User: The target is a SprT-like domain-containing protein from Porphyromonas, possibly just one domain of it, and the binder is a nanobody.

Target: MIITTDILAERFEEYNKLYFDDELPTPDFFLLKSYSKLGMFRFIEIPSRRKIKYVKILISCYYDWTEEQLRSVLVHEMIHYYVERNYFHNGQPQHGELFTNKMNELNEKYDLNITVVTDIDKFKVAKGSPILPRIAAFFTTLRY

Starting design: EVQLVESGGGLVQAGGSLRLSCVASGIDIEEHVLAWYRQPPGNERDWVATIGNVIKLYADSVKGRFTVSRDNAKNTLYLQMNSLEPEDTATYYCWDYDAKIWGQGTLVTVSS

The predicted pose of the binder on its target:
Amino acid sequence: MIITTDILAERFEEYNKLYFDDELPTPDFFLLKSYSKLGMFRFIEIPSRRKIKYVKILISCYYDWTEEQLRSVLVHEMIHYYVERNYFHNGQPQHGELFTNKMNELNEKYDLNITVVTDIDKFKVAKGSPILPRIAAFFTTLRY
Amino acid sequence: EVQLVESGGGLVQAGGSLRLSCVASGIDIEEHVLAWYRQPPGNERDWVATIGNVIKLYADSVKGRFTVSRDNAKNTLYLQMNSLEPEDTATYYCWDYDAKIWGQGTLVTVSS
Repeated sequence: MIITTDILAERFEEYNKLYFDDELPTPDFFLLKSYSKLGMFRFIEIPSRRKIKYVKILISCYYDWTEEQLRSVLVHEMIHYYVERNYFHNGQPQHGELFTNKMNELNEKYDLNITVVTDIDKFKVAKGSPILPRIAAFFTTLRY
Repeated sequence: EVQLVESGGGLVQAGGSLRLSCVASGIDIEEHVLAWYRQPPGNERDWVATIGNVIKLYADSVKGRFTVSRDNAKNTLYLQMNSLEPEDTATYYCWDYDAKIWGQGTLVTVSS
């Protein structure tokens, strides 16, 4: 599948209803031009309200995702959104206990294959992507 | 060298319009969350508007009068200001939340 931001928004709405009780507000979606970064979750903290804002989810457009692969990558970023939204200033590492607990819950309840580590050889490169060496792929979360 | 450069400020009568531009160089702003701020004379810098990919947010004081937009092909952020009021008199700055850089500002003066 060659992703677009419209596809990301449609899949987000579906997965939000299925896995997150429809509680996650719709973020801004971007296509990520990267082989090494599979997905990214970014946000700004509002300390006075103990909330986050300007939430964005970015998914690599350099891969031809299967439906299952896209679900896994997108839900991975949605778990970050869930953690940062519900546990303001949590102090957790990127894939710490809060993330891992939610990931394990979803994997067990819904028979998903959400991971924190992946092998880039499992992903098909999208047609029209730059011809560059691929060494590693990872997930990342950045506070503004 | 990474820069944001604002332009389009000037003197305008109340009820008038201006369009501000912010041109980025040395970075690609396509994936970035960008904002306009303004600093009235003798006051602090106030938030005006923010734009992501499709999401736009505005301060209550400018809603319905100001429109933020972007042209990624030109690496440029815009602010269309309509129905200007004397209270809109300020130096206007662009801000890139991702790169954490400010522009140098452009002065807007709205006369009665």

How does this design sit?

Advisor: All structures and binding effects here come from calculation rather than experiment. Numbering runs sequentially along each chain, not by an antibody scheme.

The binder's CDR2 residues N53, V54 and I55 lie along a target strand around D28 to F30. In CDR1, E30 forms a salt bridge with target K33, and V33 rests against target Y54 and K56. Binder W47 and T50 also hydrogen-bond to that tyrosine. In CDR3, Y97 meets target I44, Y54 and Y144, while D98 pairs with target R42 and K56.

User: What does N53D do?

Advisor: Computed binding goes down sharply. Binder N53 hydrogen-bonds through its backbone to target D28, bonds to the backbone of F29 and leans on F30. The variant has no reliable pose, so any reason is an inference. Aspartate's side chain cannot donate a hydrogen bond, and it brings negative charge near target D28.

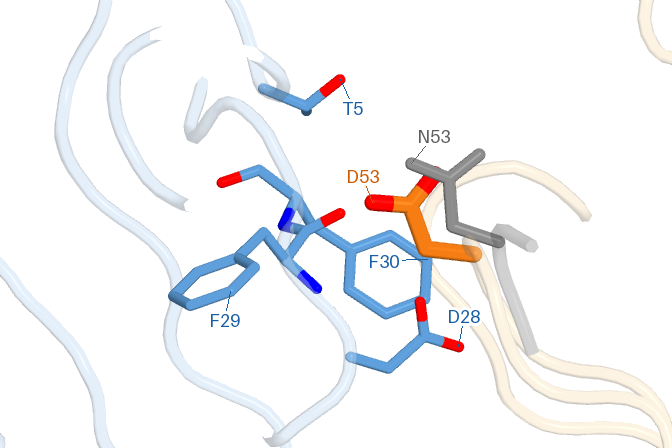
N53D overlaid on the earlier pose near target D28, F29 and F30, with the old side chain gray, the new one orange and target residues blue. Dashes in these pictures mark polar contacts in a single prediction; a bond that most other predictions lack is treated as absent in the text.

User: And G52R?

Advisor: It ranks far worse. Binder G52 only grazes target D28 and F30, and the arginine variant cannot be placed with confidence. Glycine may be what lets this loop lie so close to the strand.

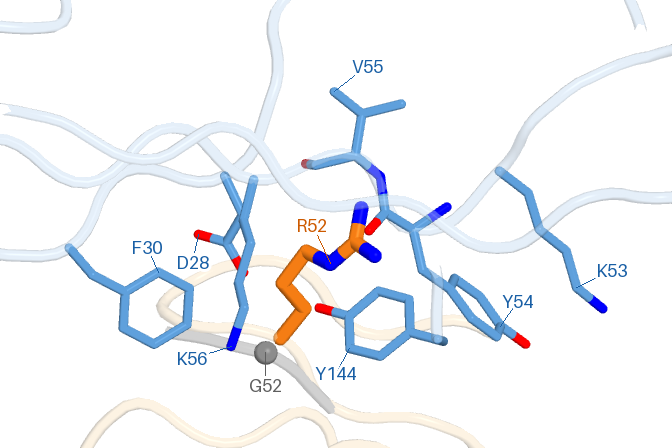
G52R overlaid on the earlier pose, near target D28, F30, Y54 and K56.

User: What about H32N in CDR1?

Advisor: The calculation strongly disfavors it. Binder H32 makes only light contact with target F30 and K56, which doesn't explain why the variant lacks a dependable pose. The ring might help shape its own loop.

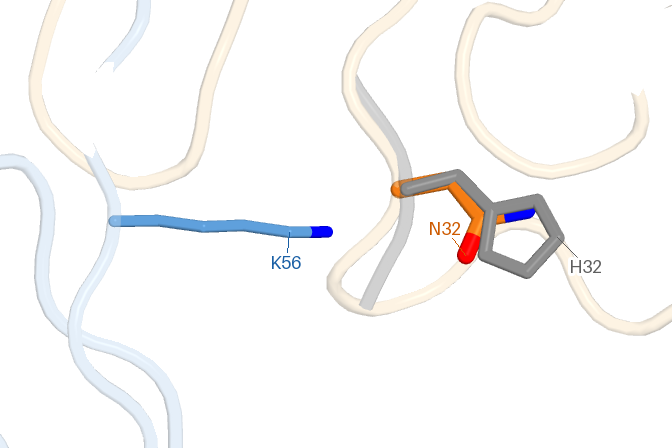
H32N overlaid on the earlier pose, beside target K56.

User: How does D98N fare?

Advisor: It is far inferior by the score, and its placement is uncertain. Binder D98 forms salt bridges with target R42 and K56 and touches Y144. Asparagine is similar in size but neutral, so the lost charge is the likely cause.

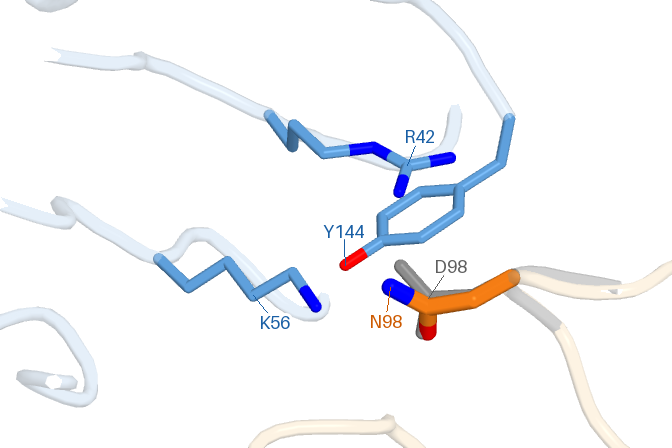
D98N overlaid on the earlier pose, with target R42, K56 and Y144.

User: What happens with N53Q?

Advisor: This variant ranks much lower, with no trustworthy pose. Glutamine keeps the amide but holds it one carbon farther out. That suggests the fit against target F29 and F30 depends on length as well as chemistry.

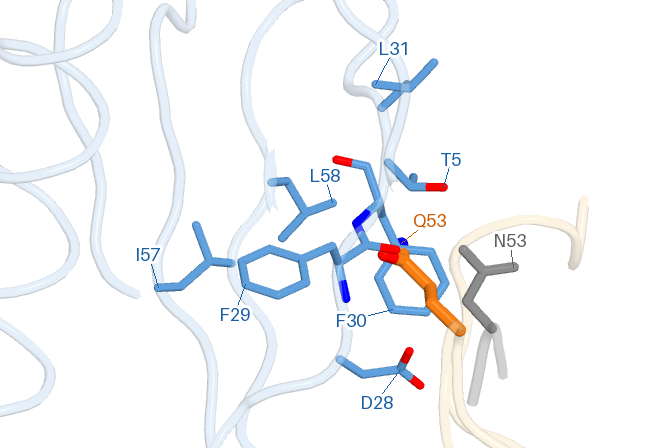
N53Q overlaid on the earlier pose, near target D28, F29, F30 and L31.

User: And Y97N in CDR3?

Advisor: Computed binding goes up by a large margin, and this becomes the working design. The tyrosine lies against target I44, Y54 and Y144, whereas the asparagine touches only Y144. Elsewhere, binder V33 gains contact with target Y144, W47 with target K53, and I55 with target P27. Binder T50 loses its hold on target Y54, and D98 loses its packing against target R42 but keeps the salt bridge. Removing the tyrosine may let the whole binder settle differently.

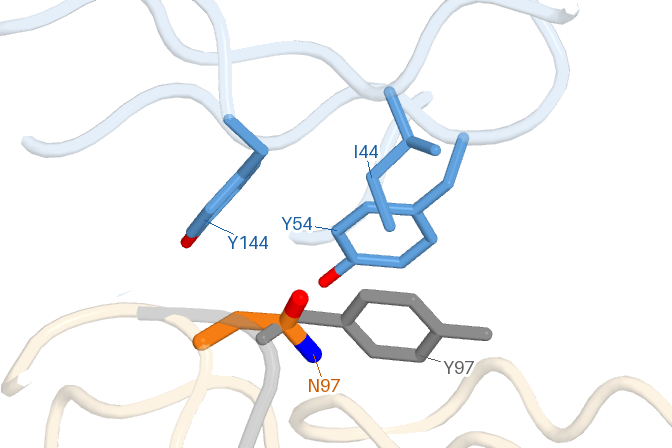
Y97N with target I44, Y54 and Y144.

User: On that design, what does H32V do?

Advisor: It ranks worse. Valine still brushes target F30 but no longer reaches K56. Binder E30 loses its salt bridge to target K33, and E31 takes it over while giving up its contacts with target L32 and the K33 backbone. Binder V33 picks up target F30. These shifts fit the idea that histidine positions CDR1.

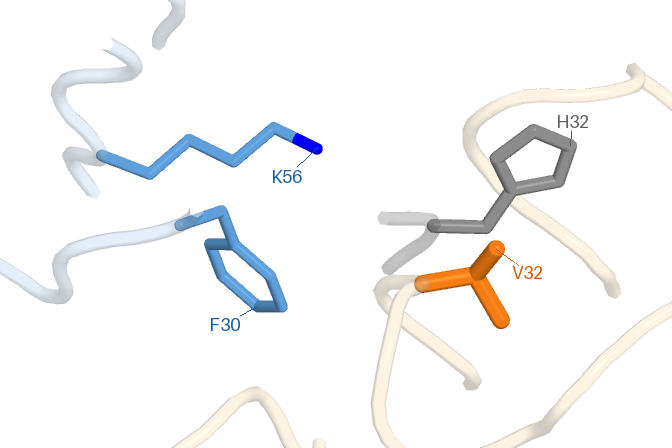
H32V with target F30 and K56.

User: What about V54P and D98E together?

Advisor: The pair is heavily disfavored by the calculation and yields no credible pose. Binder V54 has a backbone hydrogen bond to target D28, which proline could disturb, since it is rigid and lacks a backbone NH. Glutamate keeps the charge of D98 but may overshoot target R42, K56 and Y144. Either swap could be responsible.

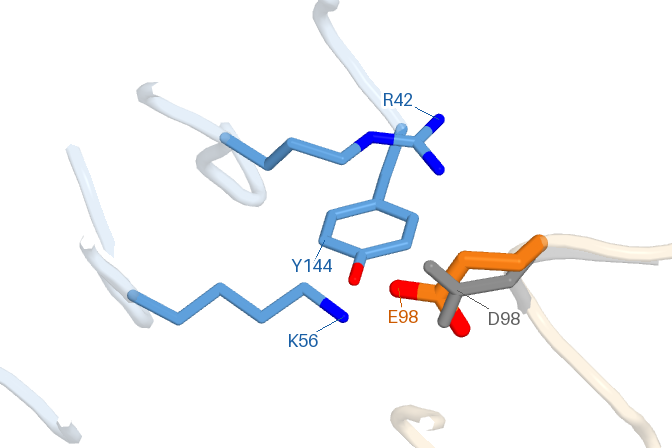
D98E overlaid on the earlier pose, with target R42, K56 and Y144.

User: How does V33T do?

Advisor: Computed binding goes down steeply. Binder V33 nestles against target Y54, K56 and Y144, and the variant's position is unresolved. Threonine has nearly the same shape but trades a methyl for a hydroxyl, so this spot probably needs a nonpolar group.

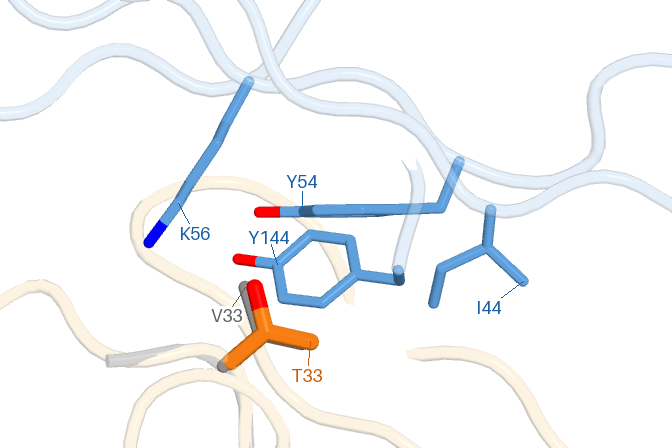
V33T overlaid on the earlier pose, among target I44, Y54, K56 and Y144.

User: And D98S?

Advisor: It ranks far lower than the working design, without a reliable pose. Binder D98 here hydrogen-bonds to target Y144 as well as pairing with R42 and K56. Serine, like asparagine, cannot form salt bridges, which again points to the charge.

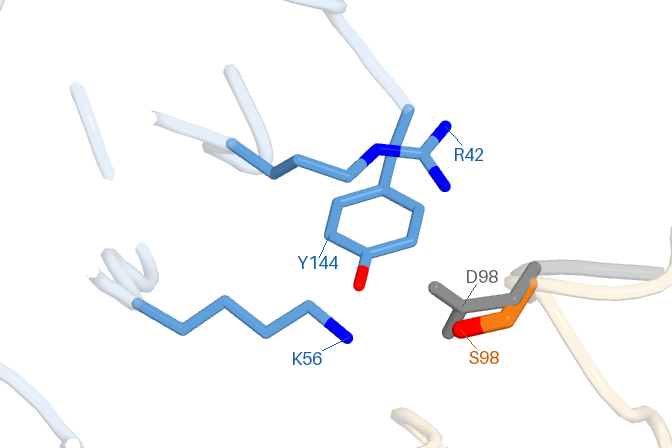
D98S overlaid on the earlier pose, with target R42, K56 and Y144.

User: What does I55F do?

Advisor: By the score, it is greatly inferior. Binder I55 fits against target P27, D28 and Y54, with a backbone hydrogen bond to D28. The variant has no convincing placement, perhaps because a rigid ring is too broad for that space.

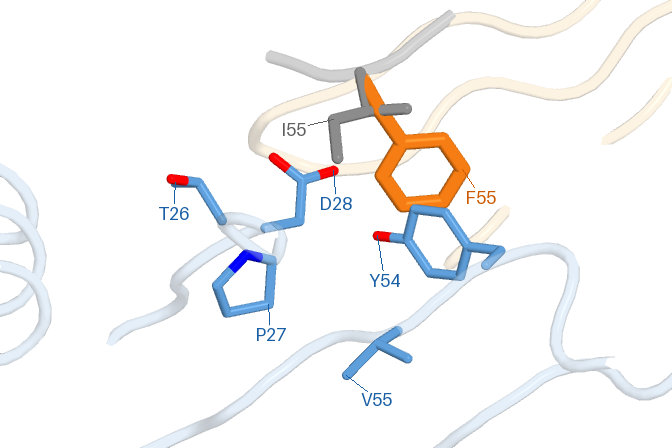
I55F overlaid on the earlier pose, near target T26, P27, D28 and Y54.

User: What about G52A?

Advisor: It ranks far worse, and the pose is doubtful. Binder G52 skims target D28, F30 and Y54. Since even a methyl is costly, the position probably has no spare room or needs a backbone shape that glycine adopts most easily.

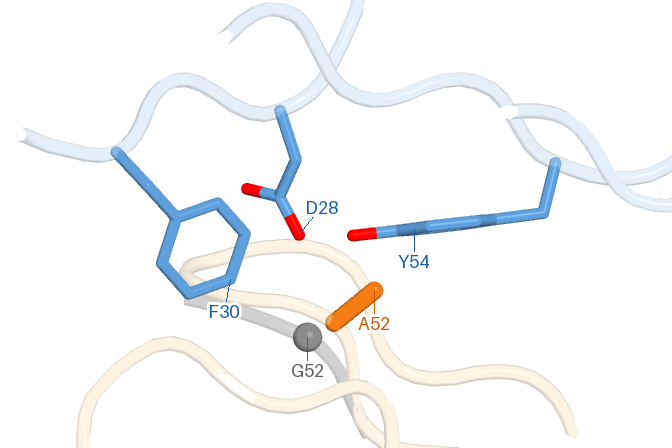
G52A overlaid on the earlier pose, with target D28, F30 and Y54.

User: And G52N with N53M?

Advisor: Computed binding goes down a long way, with no dependable pose. Asparagine adds bulk at binder position 52, and methionine removes the amide beside target F29. Both positions are sensitive to single swaps, so neither can be singled out.

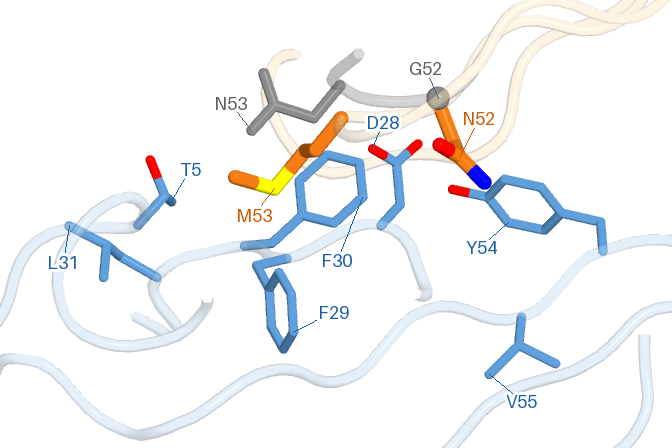
G52N and N53M overlaid on the earlier pose, near target D28, F29, F30 and Y54.

User: What does N53D do now that Y97N is present?

Advisor: The calculation again disfavors it strongly and cannot place it with confidence. Binder N53 has the same contacts with target D28, F29 and F30 as at the start, so the same objections to aspartate plausibly apply.

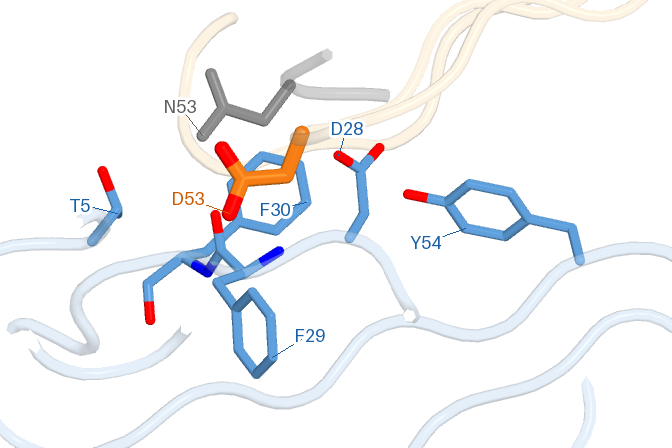
N53D overlaid on the earlier pose, with target D28, F29, F30 and Y54.

User: How do E31R and I55K fare together?

Advisor: They rank higher, and both join the working design. Binder E31 touches target L32 and hydrogen-bonds with K56 and the K33 backbone. Arginine instead bonds to the backbone of target L31 and lies against K33, despite their like charges. At binder position 55, lysine keeps the contacts with target P27 and D28, leaves Y54 and adds a hydrogen bond to the T26 backbone. Binder E30 loses its salt bridge, and V33 loses target Y144. The new backbone bonds may outweigh those losses, but the credit cannot be divided.

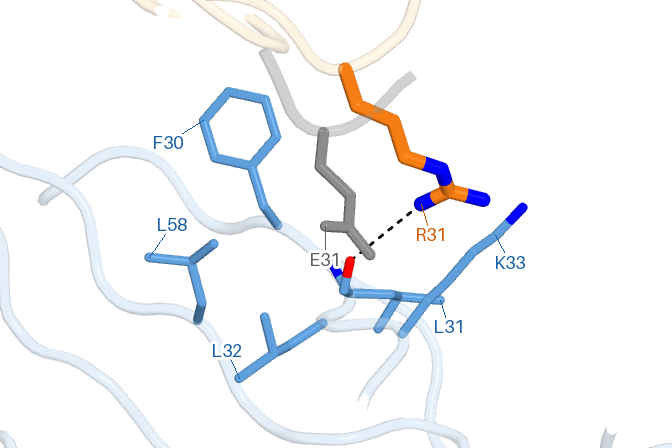
E31R with target F30, L31, L32 and K33.

User: What about K55I with N97F?

Advisor: Computed binding stays about level, so the working design is unchanged. Isoleucine gives up the bond to target T26 and regains target Y54. Binder N97, which by now touches target I44, becomes a ring reaching both I44 and Y144, and binder V33 recovers Y144 too. The swaps may offset each other, or both may matter little. An aromatic ring at 97 is evidently not always costly.

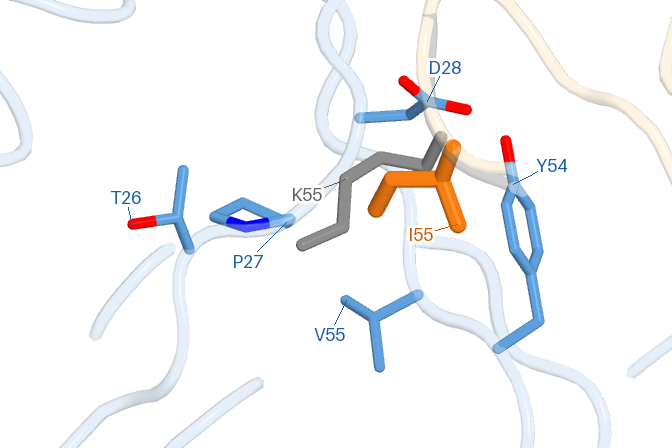
K55I with target T26, P27, D28 and Y54.

User: And K55N alone?

Advisor: It is superior by the score and becomes the working design. Asparagine keeps the hydrogen bonds to target T26 and D28 and still rests on D28, though it leaves P27. Binder R31 also stops pressing against target K33. A short amide may make the T26 bond with less flexibility to lose than lysine has.

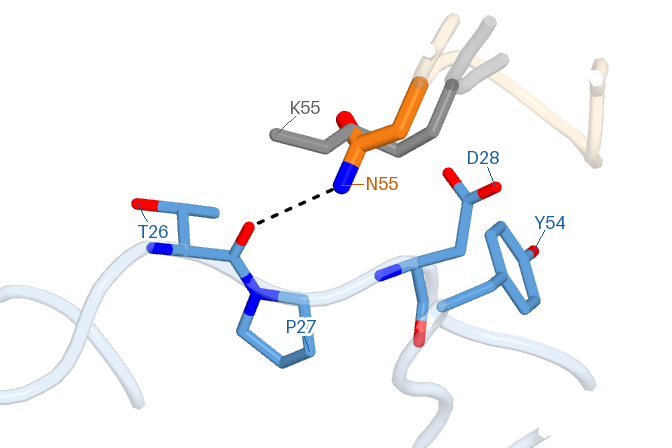
K55N with target T26, P27, D28 and Y54.

User: Which design is best overall?

Advisor: The one carrying E31R, I55N and Y97N, which ranks far better than the start and has a confidently predicted interface.

Final design: EVQLVESGGGLVQAGGSLRLSCVASGIDIERHVLAWYRQPPGNERDWVATIGNVNKLYADSVKGRFTVSRDNAKNTLYLQMNSLEPEDTATYYCWDNDAKIWGQGTLVTVSS

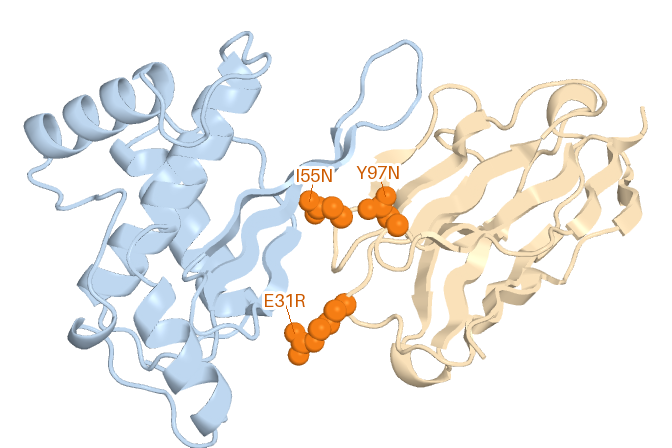
The final complex, with the target pale blue, the binder pale orange and side chains that differ from the start as orange spheres.

User: So what does this target want from a binder?

Advisor: The predictions favor a CDR2 that hydrogen-bonds closely along target T26 to F30. That means glycine at binder position 52, asparagine at 53 and a compact hydrogen-bonding side chain such as asparagine at 55. They also favor nonpolar V33 against target I44, Y54 and K56, and negatively charged D98 paired with target K56.

Asparagine is preferred to tyrosine at binder position 97, and H32 is worth keeping despite its light contact. Binder R31, bonded to the target L31 backbone, has support only as part of a double swap. In the final model, framework Y37, W47 and D60 also meet the target's I46 to I52 stretch, though no variant tests them.

The calculations argue against any of the tested side chains at binder position 52, an acidic or longer residue at 53, a hydroxyl at 33, an aromatic ring at 55 and a neutral residue at 98.